# Nanobody variants against a single-stranded DNA-binding protein

Target, single-stranded DNA-binding protein from Geminocystaceae: MINSVAIAGYIGKEPDMNIYREAVKVTFSIAVNTVIKGEEKTSWIPIECWGNQASFVNNYLHSGSYVIVQGKLEQSVWETDEGEKKSRLFVYANHIESPKPKTEEKGAKKGK

Starting nanobody, numbered sequentially along the chain: EVQLVESGGGLVQAGGSLRLSCVASGIDVRLNFIAWYRQPPGNERDWVATIANRSIKYADSVKGRFTVSRDNAKNTLYLQMNSLEPEDTATYYCWDFLNKIWGQGTLVTVSS

This is the structural model for those sequences.
């Protein structure tokens, strides 16, 4: 079945690392800004990545980094301590990029 | 070639301390997710602690007693183990999550 997501936005809080057996997961949320009826609105989209993508995020990206995420929509389901069933949609990242603005670094090392 | 070499294991009395070393080659300990695991005799391998760039996590069973650190210049990961208990007896391994490489292990025996 078709399940493909492509979104872009800014990382909120610092990405978080979690260990599961012999694997590592990195999670974060991105702020996706839109304008609806003249008002700016922010949607927070949770992202989960593993392996090489997790390493890329952990090593090179920070709170406020701009990212483009391609992946698929997934759902987590759990129960609270009070027995309430919860679910949350998130993007399972297949690919993450953080593009560098073209004009960034053009003037680097001019100070002498 | 990626290699992880553990050392520093030995026999120690309960309540004692020991520091383990994991020397890495072929990778950069700053950029890879590297962790300590341990395998008690006759049991499964258990996660102990992970350090990656800016993230440090500990298993609940070792919090407050074990400290992971690294020396980037020596490309070495350390595990400082304090207040050792007989239950800490195990072979301790380094694990590189990205390359999926184990070290050879170093045996820690904690006597009563």
């Amino acid at each position: 079945m078709i399940n493909s997501v492509a979104i872009a936005g800014y990382i909120g809080k610092e990405p978080d690392m979690n260990i599961y057996r012999e694997a590592v997961k990195v999670t974060f949320s991105i702020a996706v800004n839109t304008v609806i009826k003249g008002e700016e609105k922010t949607s927070w989209i949770p992202i989960e990545c593993w392996g090489n993508q997790a390493s890329f995020v952990n090593n090179y990206l920070h709170s406020g980094s701009y990212v483009i995420v391609q992946g698929k929509l997934e759902q987590s389901v759990w129960e609270t301590d009070e027995g309430e069933k919860k679910s949350r949609l998130f993007v399972y990242a297949n690919h993450i990029e953080s593009p560098k603005p073209k004009t960034e670094e053009k003037g680097a090392k001019k100070g002498k | 070639e990626v290699q992880l070499v553990e050392s520093g294991g030995g026999l120690v009395q309960a309540g004692g301390s020991l520091r383990l070393s994991c020397v890495a080659s072929g990778i950069d300990v700053r950029l890879n997710f590297i962790a300590w695991y341990r395998q008690p005799p006759g049991n499964e391998r258990d996660w102990v602690a992970t350090i990656a760039n800016r993230s440090i996590k500990y298993a609940d069973s070792v919090k407050g007693r074990f400290t992971v650190s690294r020396d980037n210049a020596k490309n070495t990961l350390y595990l400082q183990m304090n207040s050792l208990e007989p239950e800490d007896t195990a072979t301790y391994y380094c694990w590189d999550f990205l390359n999926k490489i184990w070290g050879q292990g170093t045996l820690v025996t904690v006597s009563s």

All structures and binding outcomes here are computed predictions, with no experimental measurements behind them.

## S55->R + K57->L

In the starting design, the first reference, CDR2 residues S55 and K57 both contact target M17. K57 also hydrogen-bonds to its backbone and forms a salt bridge with target D16. The paired mutation is predicted to leave binding about the same. R55 hydrogen-bonds to target N58 and the P15 backbone, perhaps offsetting the polar contacts lost with K57. The reference changes only when a variant improves on it, so it stands.

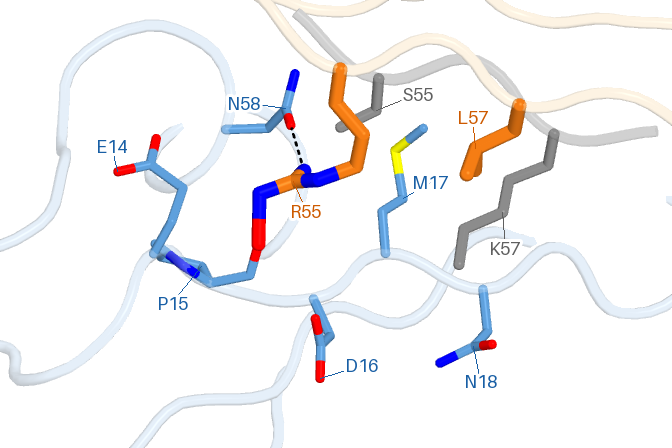
S55->R + K57->L near target P15, D16, M17 and N58, with old side chains gray, new ones orange and target residues blue. These views use one predicted model apiece and draw its polar contacts as dashes; only those that persist from model to model count as bonds in the text.

## F97->W

F97 in CDR3 rests against target I19, E22, A23 and V24. After F97->W, the binder is predicted to bind far more loosely. No reliable complex emerges, possibly because the indole is too broad for this site.

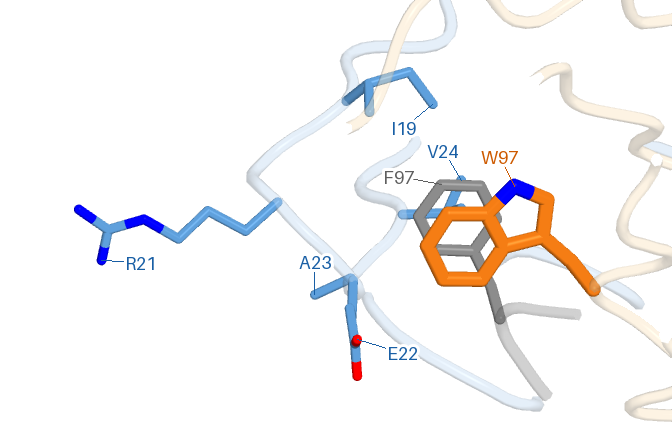
F97->W beside target I19, E22, A23 and V24.

## F33->L

F33 in CDR1 spans target M17, V24, V26, A54, S55 and N58. For F33->L, the model expects binding to fall. The binder's placement becomes uncertain, suggesting that hydrophobicity alone cannot replace the flat ring.

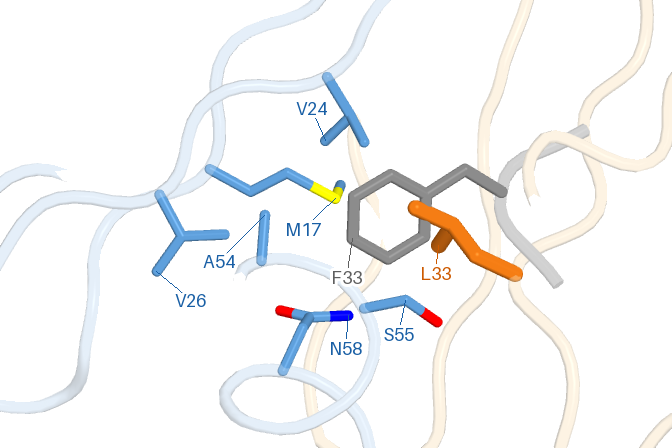
F33->L with target M17, V24, V26 and N58.

## F33->P + F97->K

These phenylalanines cover neighboring target patches that share V24. As far as predicted binding goes, replacing both is highly detrimental. No dependable binding mode remains. Lost aromatic packing is a plausible cause, but the two effects cannot be separated.

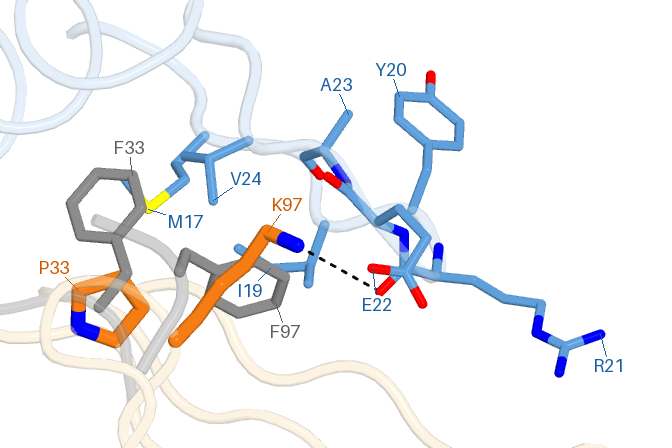
F33->P + F97->K near target M17, I19, E22 and V24.

## L31->F

L31 in CDR1 hydrogen-bonds through its backbone to target S55 and N59. L31->F makes little predicted difference to binding. The bond to N59 persists and the ring adds no packing, which may explain the tolerance.

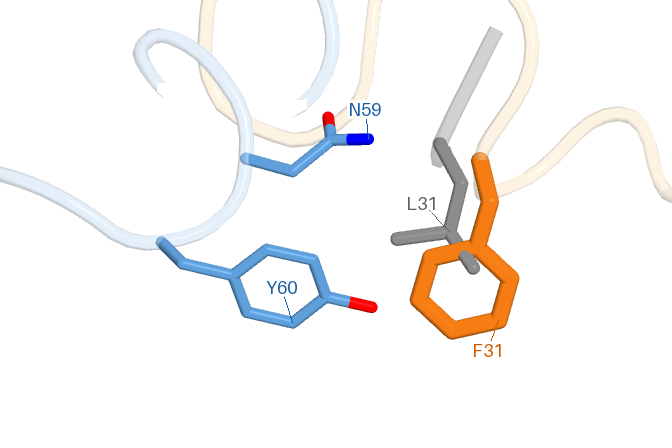
L31->F beside target N59 and Y60.

## R54->M + W95->R

R54 in CDR2 forms a salt bridge with target E14, hydrogen-bonds to the N58 and L61 backbones and touches H62. W95 in CDR3 lies against target E22 and bonds to its backbone. After both mutations, the binder is expected to bind much more weakly. With no trustworthy structure, the loss cannot be assigned to either site.

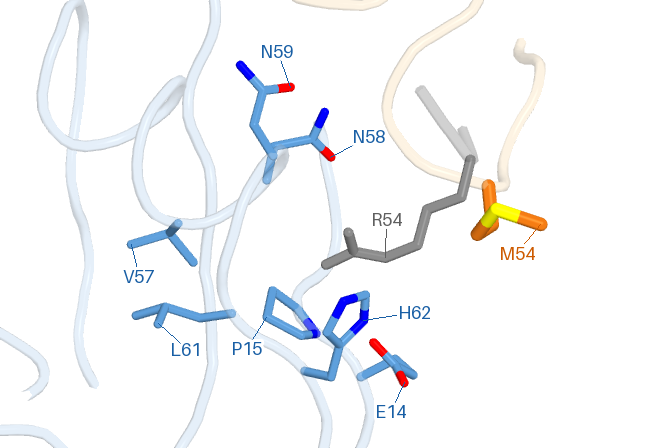
R54->M near target E14, N58, L61 and H62, with the variant overlaid on the earlier design's pose.

## F33->D

The binder's F33 covers a largely nonpolar patch including target M17, V24 and V26. For F33->D, the model expects binding to fall sharply. It finds no convincing arrangement, probably because a short, charged side chain cannot fill the patch and is costly to bury.

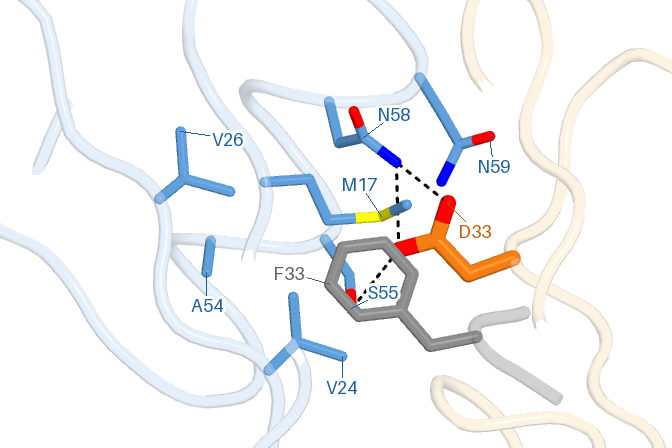
F33->D facing target M17, V24, V26 and A54.

## R30->F

R30 in CDR1 only grazes target N59. As far as predicted binding goes, R30->F is neutral. F30 is equally peripheral, so its chemistry probably matters little.

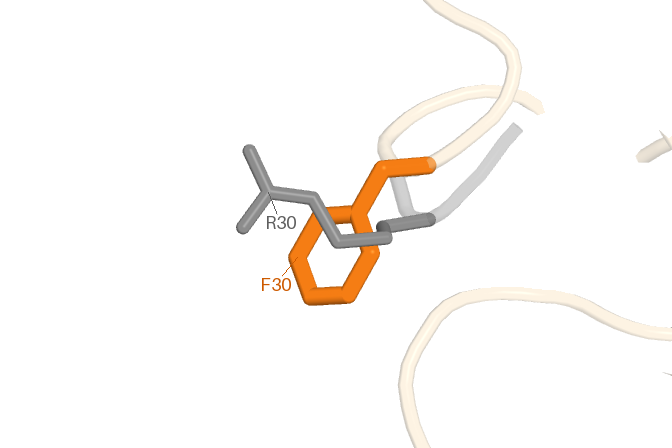
R30->F, with no target residue close enough to be drawn.

## R54->L + K57->R

Binder R54 and K57 form salt bridges with target E14 and D16, respectively. Mutating them together is predicted to hurt binding severely. The complex is too uncertain to reveal new contacts, and neither mutation can be blamed alone.

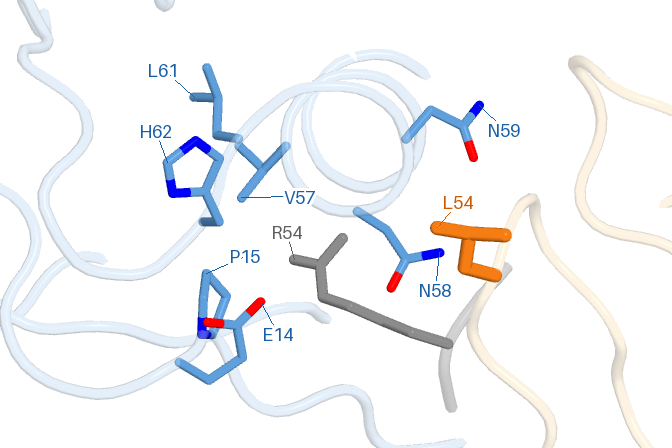
R54->L near target E14, N58, L61 and H62.

## R30->T + N53->R

Binder R30 skims target N59, while N53 in CDR2 makes minimal contact with target N58 and N59. After this pair, the binder is predicted to bind more tightly. T30 stays peripheral, whereas R53 lies against N59 and hydrogen-bonds to its backbone. That contact may help, although this variant does not separate the mutations. Both enter the reference.

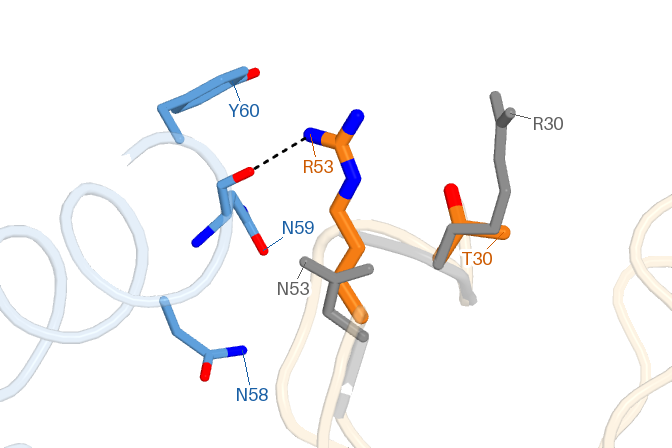
R30->T + N53->R near target N58, N59 and Y60.

## F33->I

In the updated reference, F33 contacts target M17, V24, A54, S55 and N58. For F33->I, the model expects a steep fall in binding. No well-defined complex results. Like leucine, isoleucine presumably lacks the ring's reach and flat face.

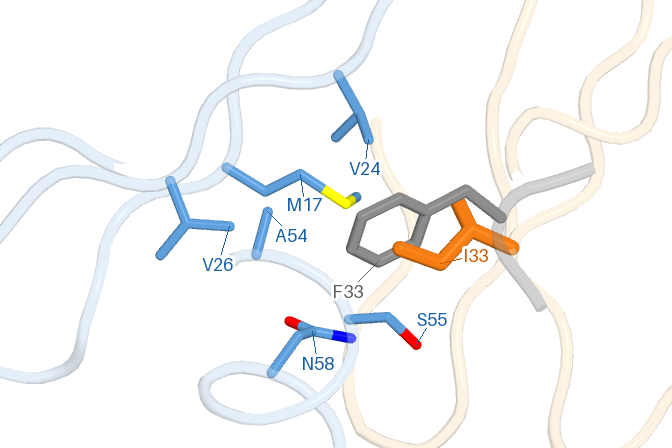
F33->I with target M17, V24, A54 and N58.

## A52->N

A52 in CDR2 lightly brushes target M17 and N58. As far as predicted binding goes, A52->N is detrimental, although the asparagine gains a hydrogen bond to target N58. Crowding or the cost of burying an amide may outweigh that bond.

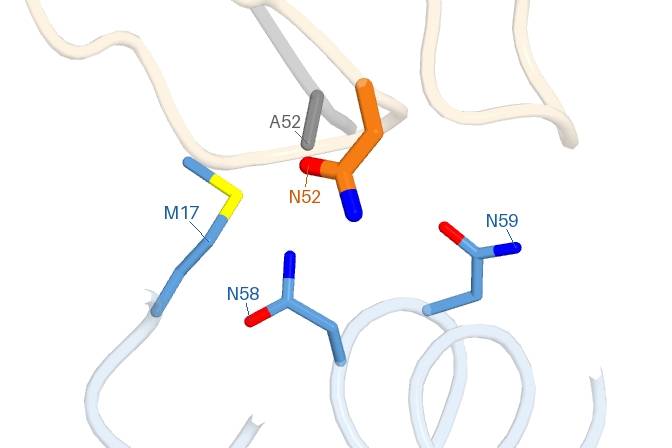
A52->N beside target M17, N58 and N59.

## F97->Y

The binder's F97 sits on target I19, E22, A23 and V24. F97->Y is predicted to help binding. Y97 retains the last three contacts and makes no new hydrogen bond, so the contacts do not explain the gain. Given the tryptophan result, the site may prefer a single ring. Y97 joins the reference.

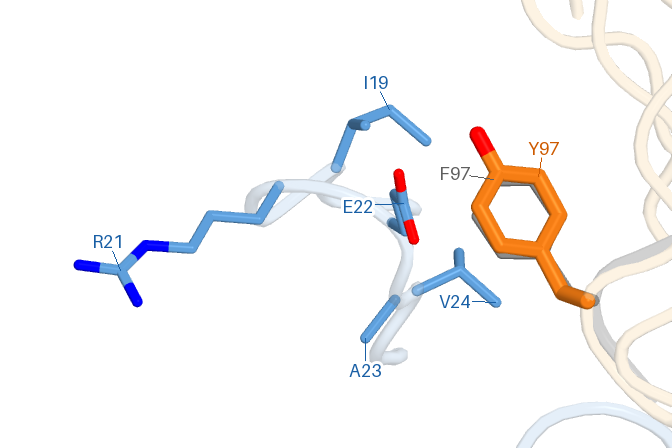
F97->Y with target I19, E22, A23 and V24.

## R53->N

Binder R53 touches target N59 and hydrogen-bonds to its backbone. After reversion to asparagine, the binder is predicted to bind more loosely. N53 makes the same kinds of contact, leaving the reason unclear. Because T30 is still present, this variant supports a contribution from arginine itself, and R53 stays.

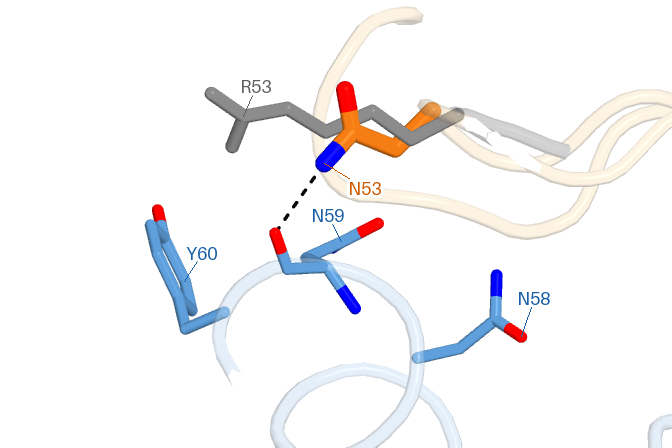
R53->N near target N58, N59 and Y60.

## F33->P + Y97->T

Binder F33 reaches from target M17 and V24 to A54, S55 and N58, while Y97 covers target E22, A23 and V24. For this pair, the model expects binding to drop greatly. P33 keeps only M17 and V24, and T97 only V24. The shrunken footprint probably accounts for the combined loss.

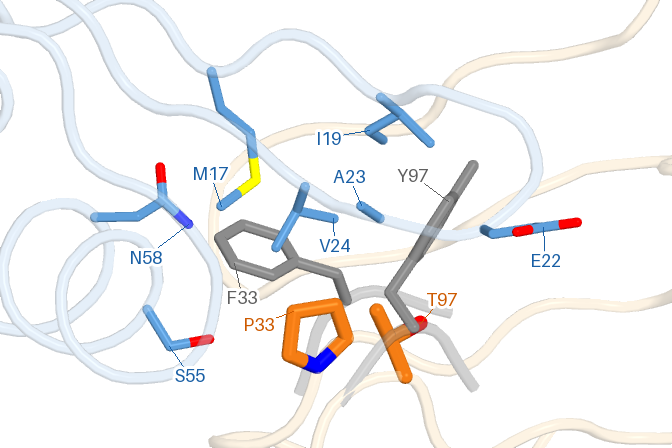
F33->P + Y97->T with target M17, E22, V24 and N58.

## S55->T

The binder's S55 now makes only glancing contact with target M17 and N58. As far as predicted binding goes, S55->T is strongly detrimental. T55 packs against M17, which does not explain the loss. Since arginine was tolerated alongside K57->L, branching near the backbone may matter more than size.

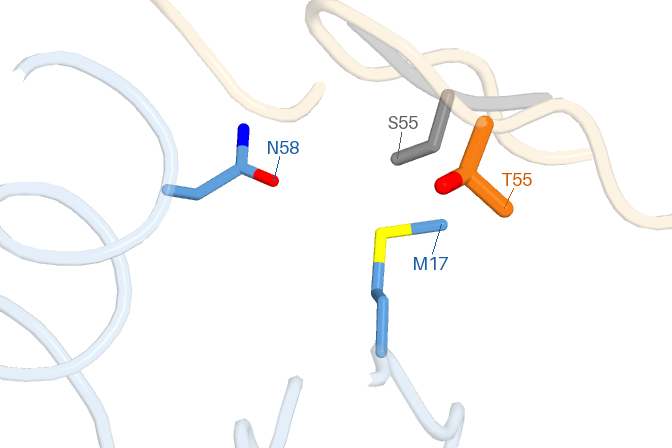
S55->T beside target M17 and N58.

## F33->W

The binder's F33 lies across target M17, V24, A54, S55 and N58. F33->W is predicted to weaken binding greatly. W33 keeps these contacts and adds target V26, but binder L31 loses its backbone hydrogen bond to target S55. The larger ring may fit only by straining its surroundings.

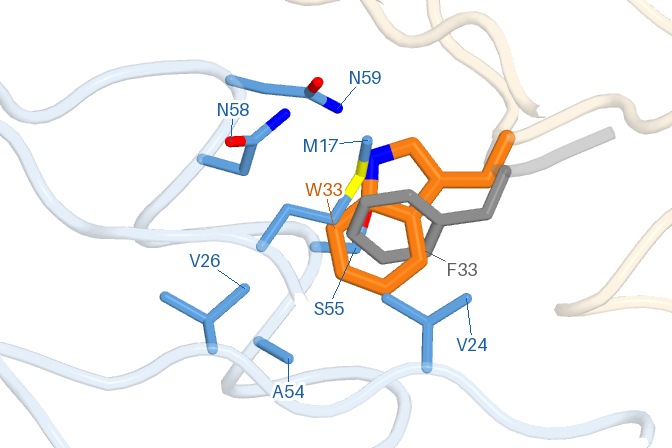
F33->W with target M17, V24, V26 and S55.

## R54->I

In the current reference, R54 hydrogen-bonds to the backbones of target N58, N59 and L61, and both bonds to and touches H62. After R54->I, the binder is expected to bind more tightly. I54 packs against target P15, D16, V26 and N58, and its backbone bonds to N58, as does that of binder R53. Binder L31 gains contact with target N59, and A52 with target M17.

Compact nonpolar packing may be worth more here than exposed hydrogen bonds. Methionine and leucine appeared only with second mutations on an earlier reference, so their losses do not rule this out. I54 is carried forward.

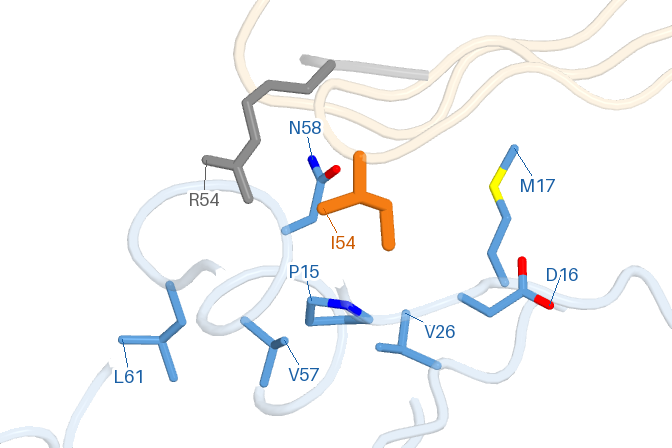
R54->I near target P15, D16, V26 and N58.

## R53->L

Binder R53 now leans on target N58 and hydrogen-bonds to it through its own backbone. For R53->L, the model expects binding to fall markedly. L53 contacts target N59 instead, while binder L31, F33 and A52 lose packing on target N59, V26 and M17, respectively. Arginine's long, polar side chain may suit this asparagine-rich edge better than either shorter replacement, and it is retained.

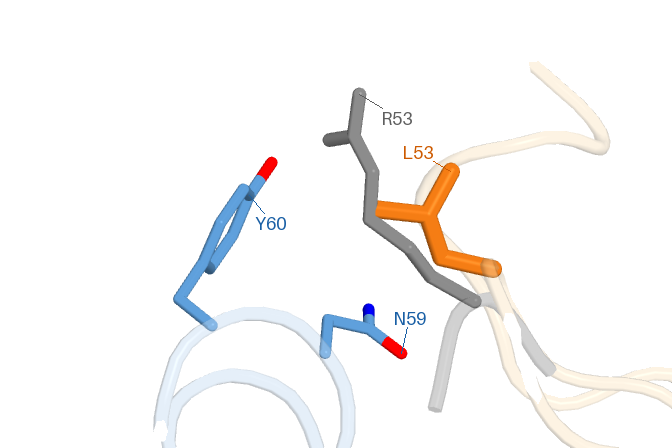
R53->L near target N59 and Y60, with the old binder overlaid on the new pose.

## Final design and target preferences

The best design carries R30->T + N53->R + R54->I + F97->Y: EVQLVESGGGLVQAGGSLRLSCVASGIDVTLNFIAWYRQPPGNERDWVATIARISIKYADSVKGRFTVSRDNAKNTLYLQMNSLEPEDTATYYCWDYLNKIWGQGTLVTVSS

It is predicted to bind far better than the starting nanobody, with moderate confidence in the modelled interface.

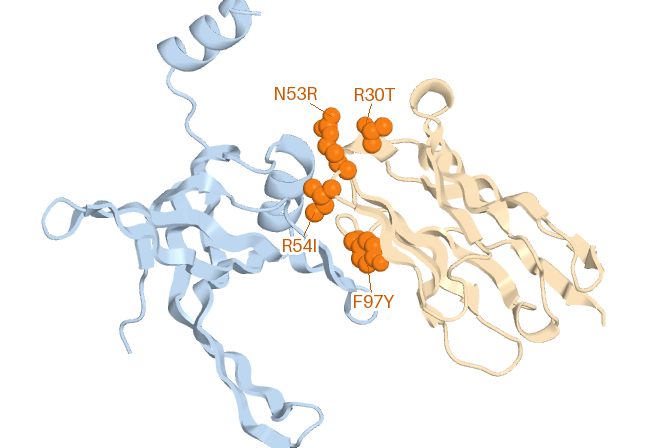
The final complex, with the target pale blue, the binder pale orange and side chains that differ from the start as orange spheres.

The predictions favor two single aromatic rings at the binder's core contacts. Position 33 needs phenylalanine across target M17, V24, V26 and the helix bearing A54, S55 and N58. Position 97 prefers tyrosine over target E22, A23 and V24. In CDR2, they favor arginine at 53 beside target N58, isoleucine at 54 against target P15 and V26, and small residues at 52 and 55.

Binder K57 keeps its salt bridge with target D16. Binder Y37, W95 and W102 surround target E22, and W47 covers target I19, although none of these five was varied alone. Positions 30 and 31 appear more permissive.

The predictions argue against tryptophan at 33 or 97, aliphatic or acidic residues at 33, asparagine at 52, asparagine or leucine at 53, and threonine at 55. An added contact or hydrogen bond does not by itself improve predicted binding.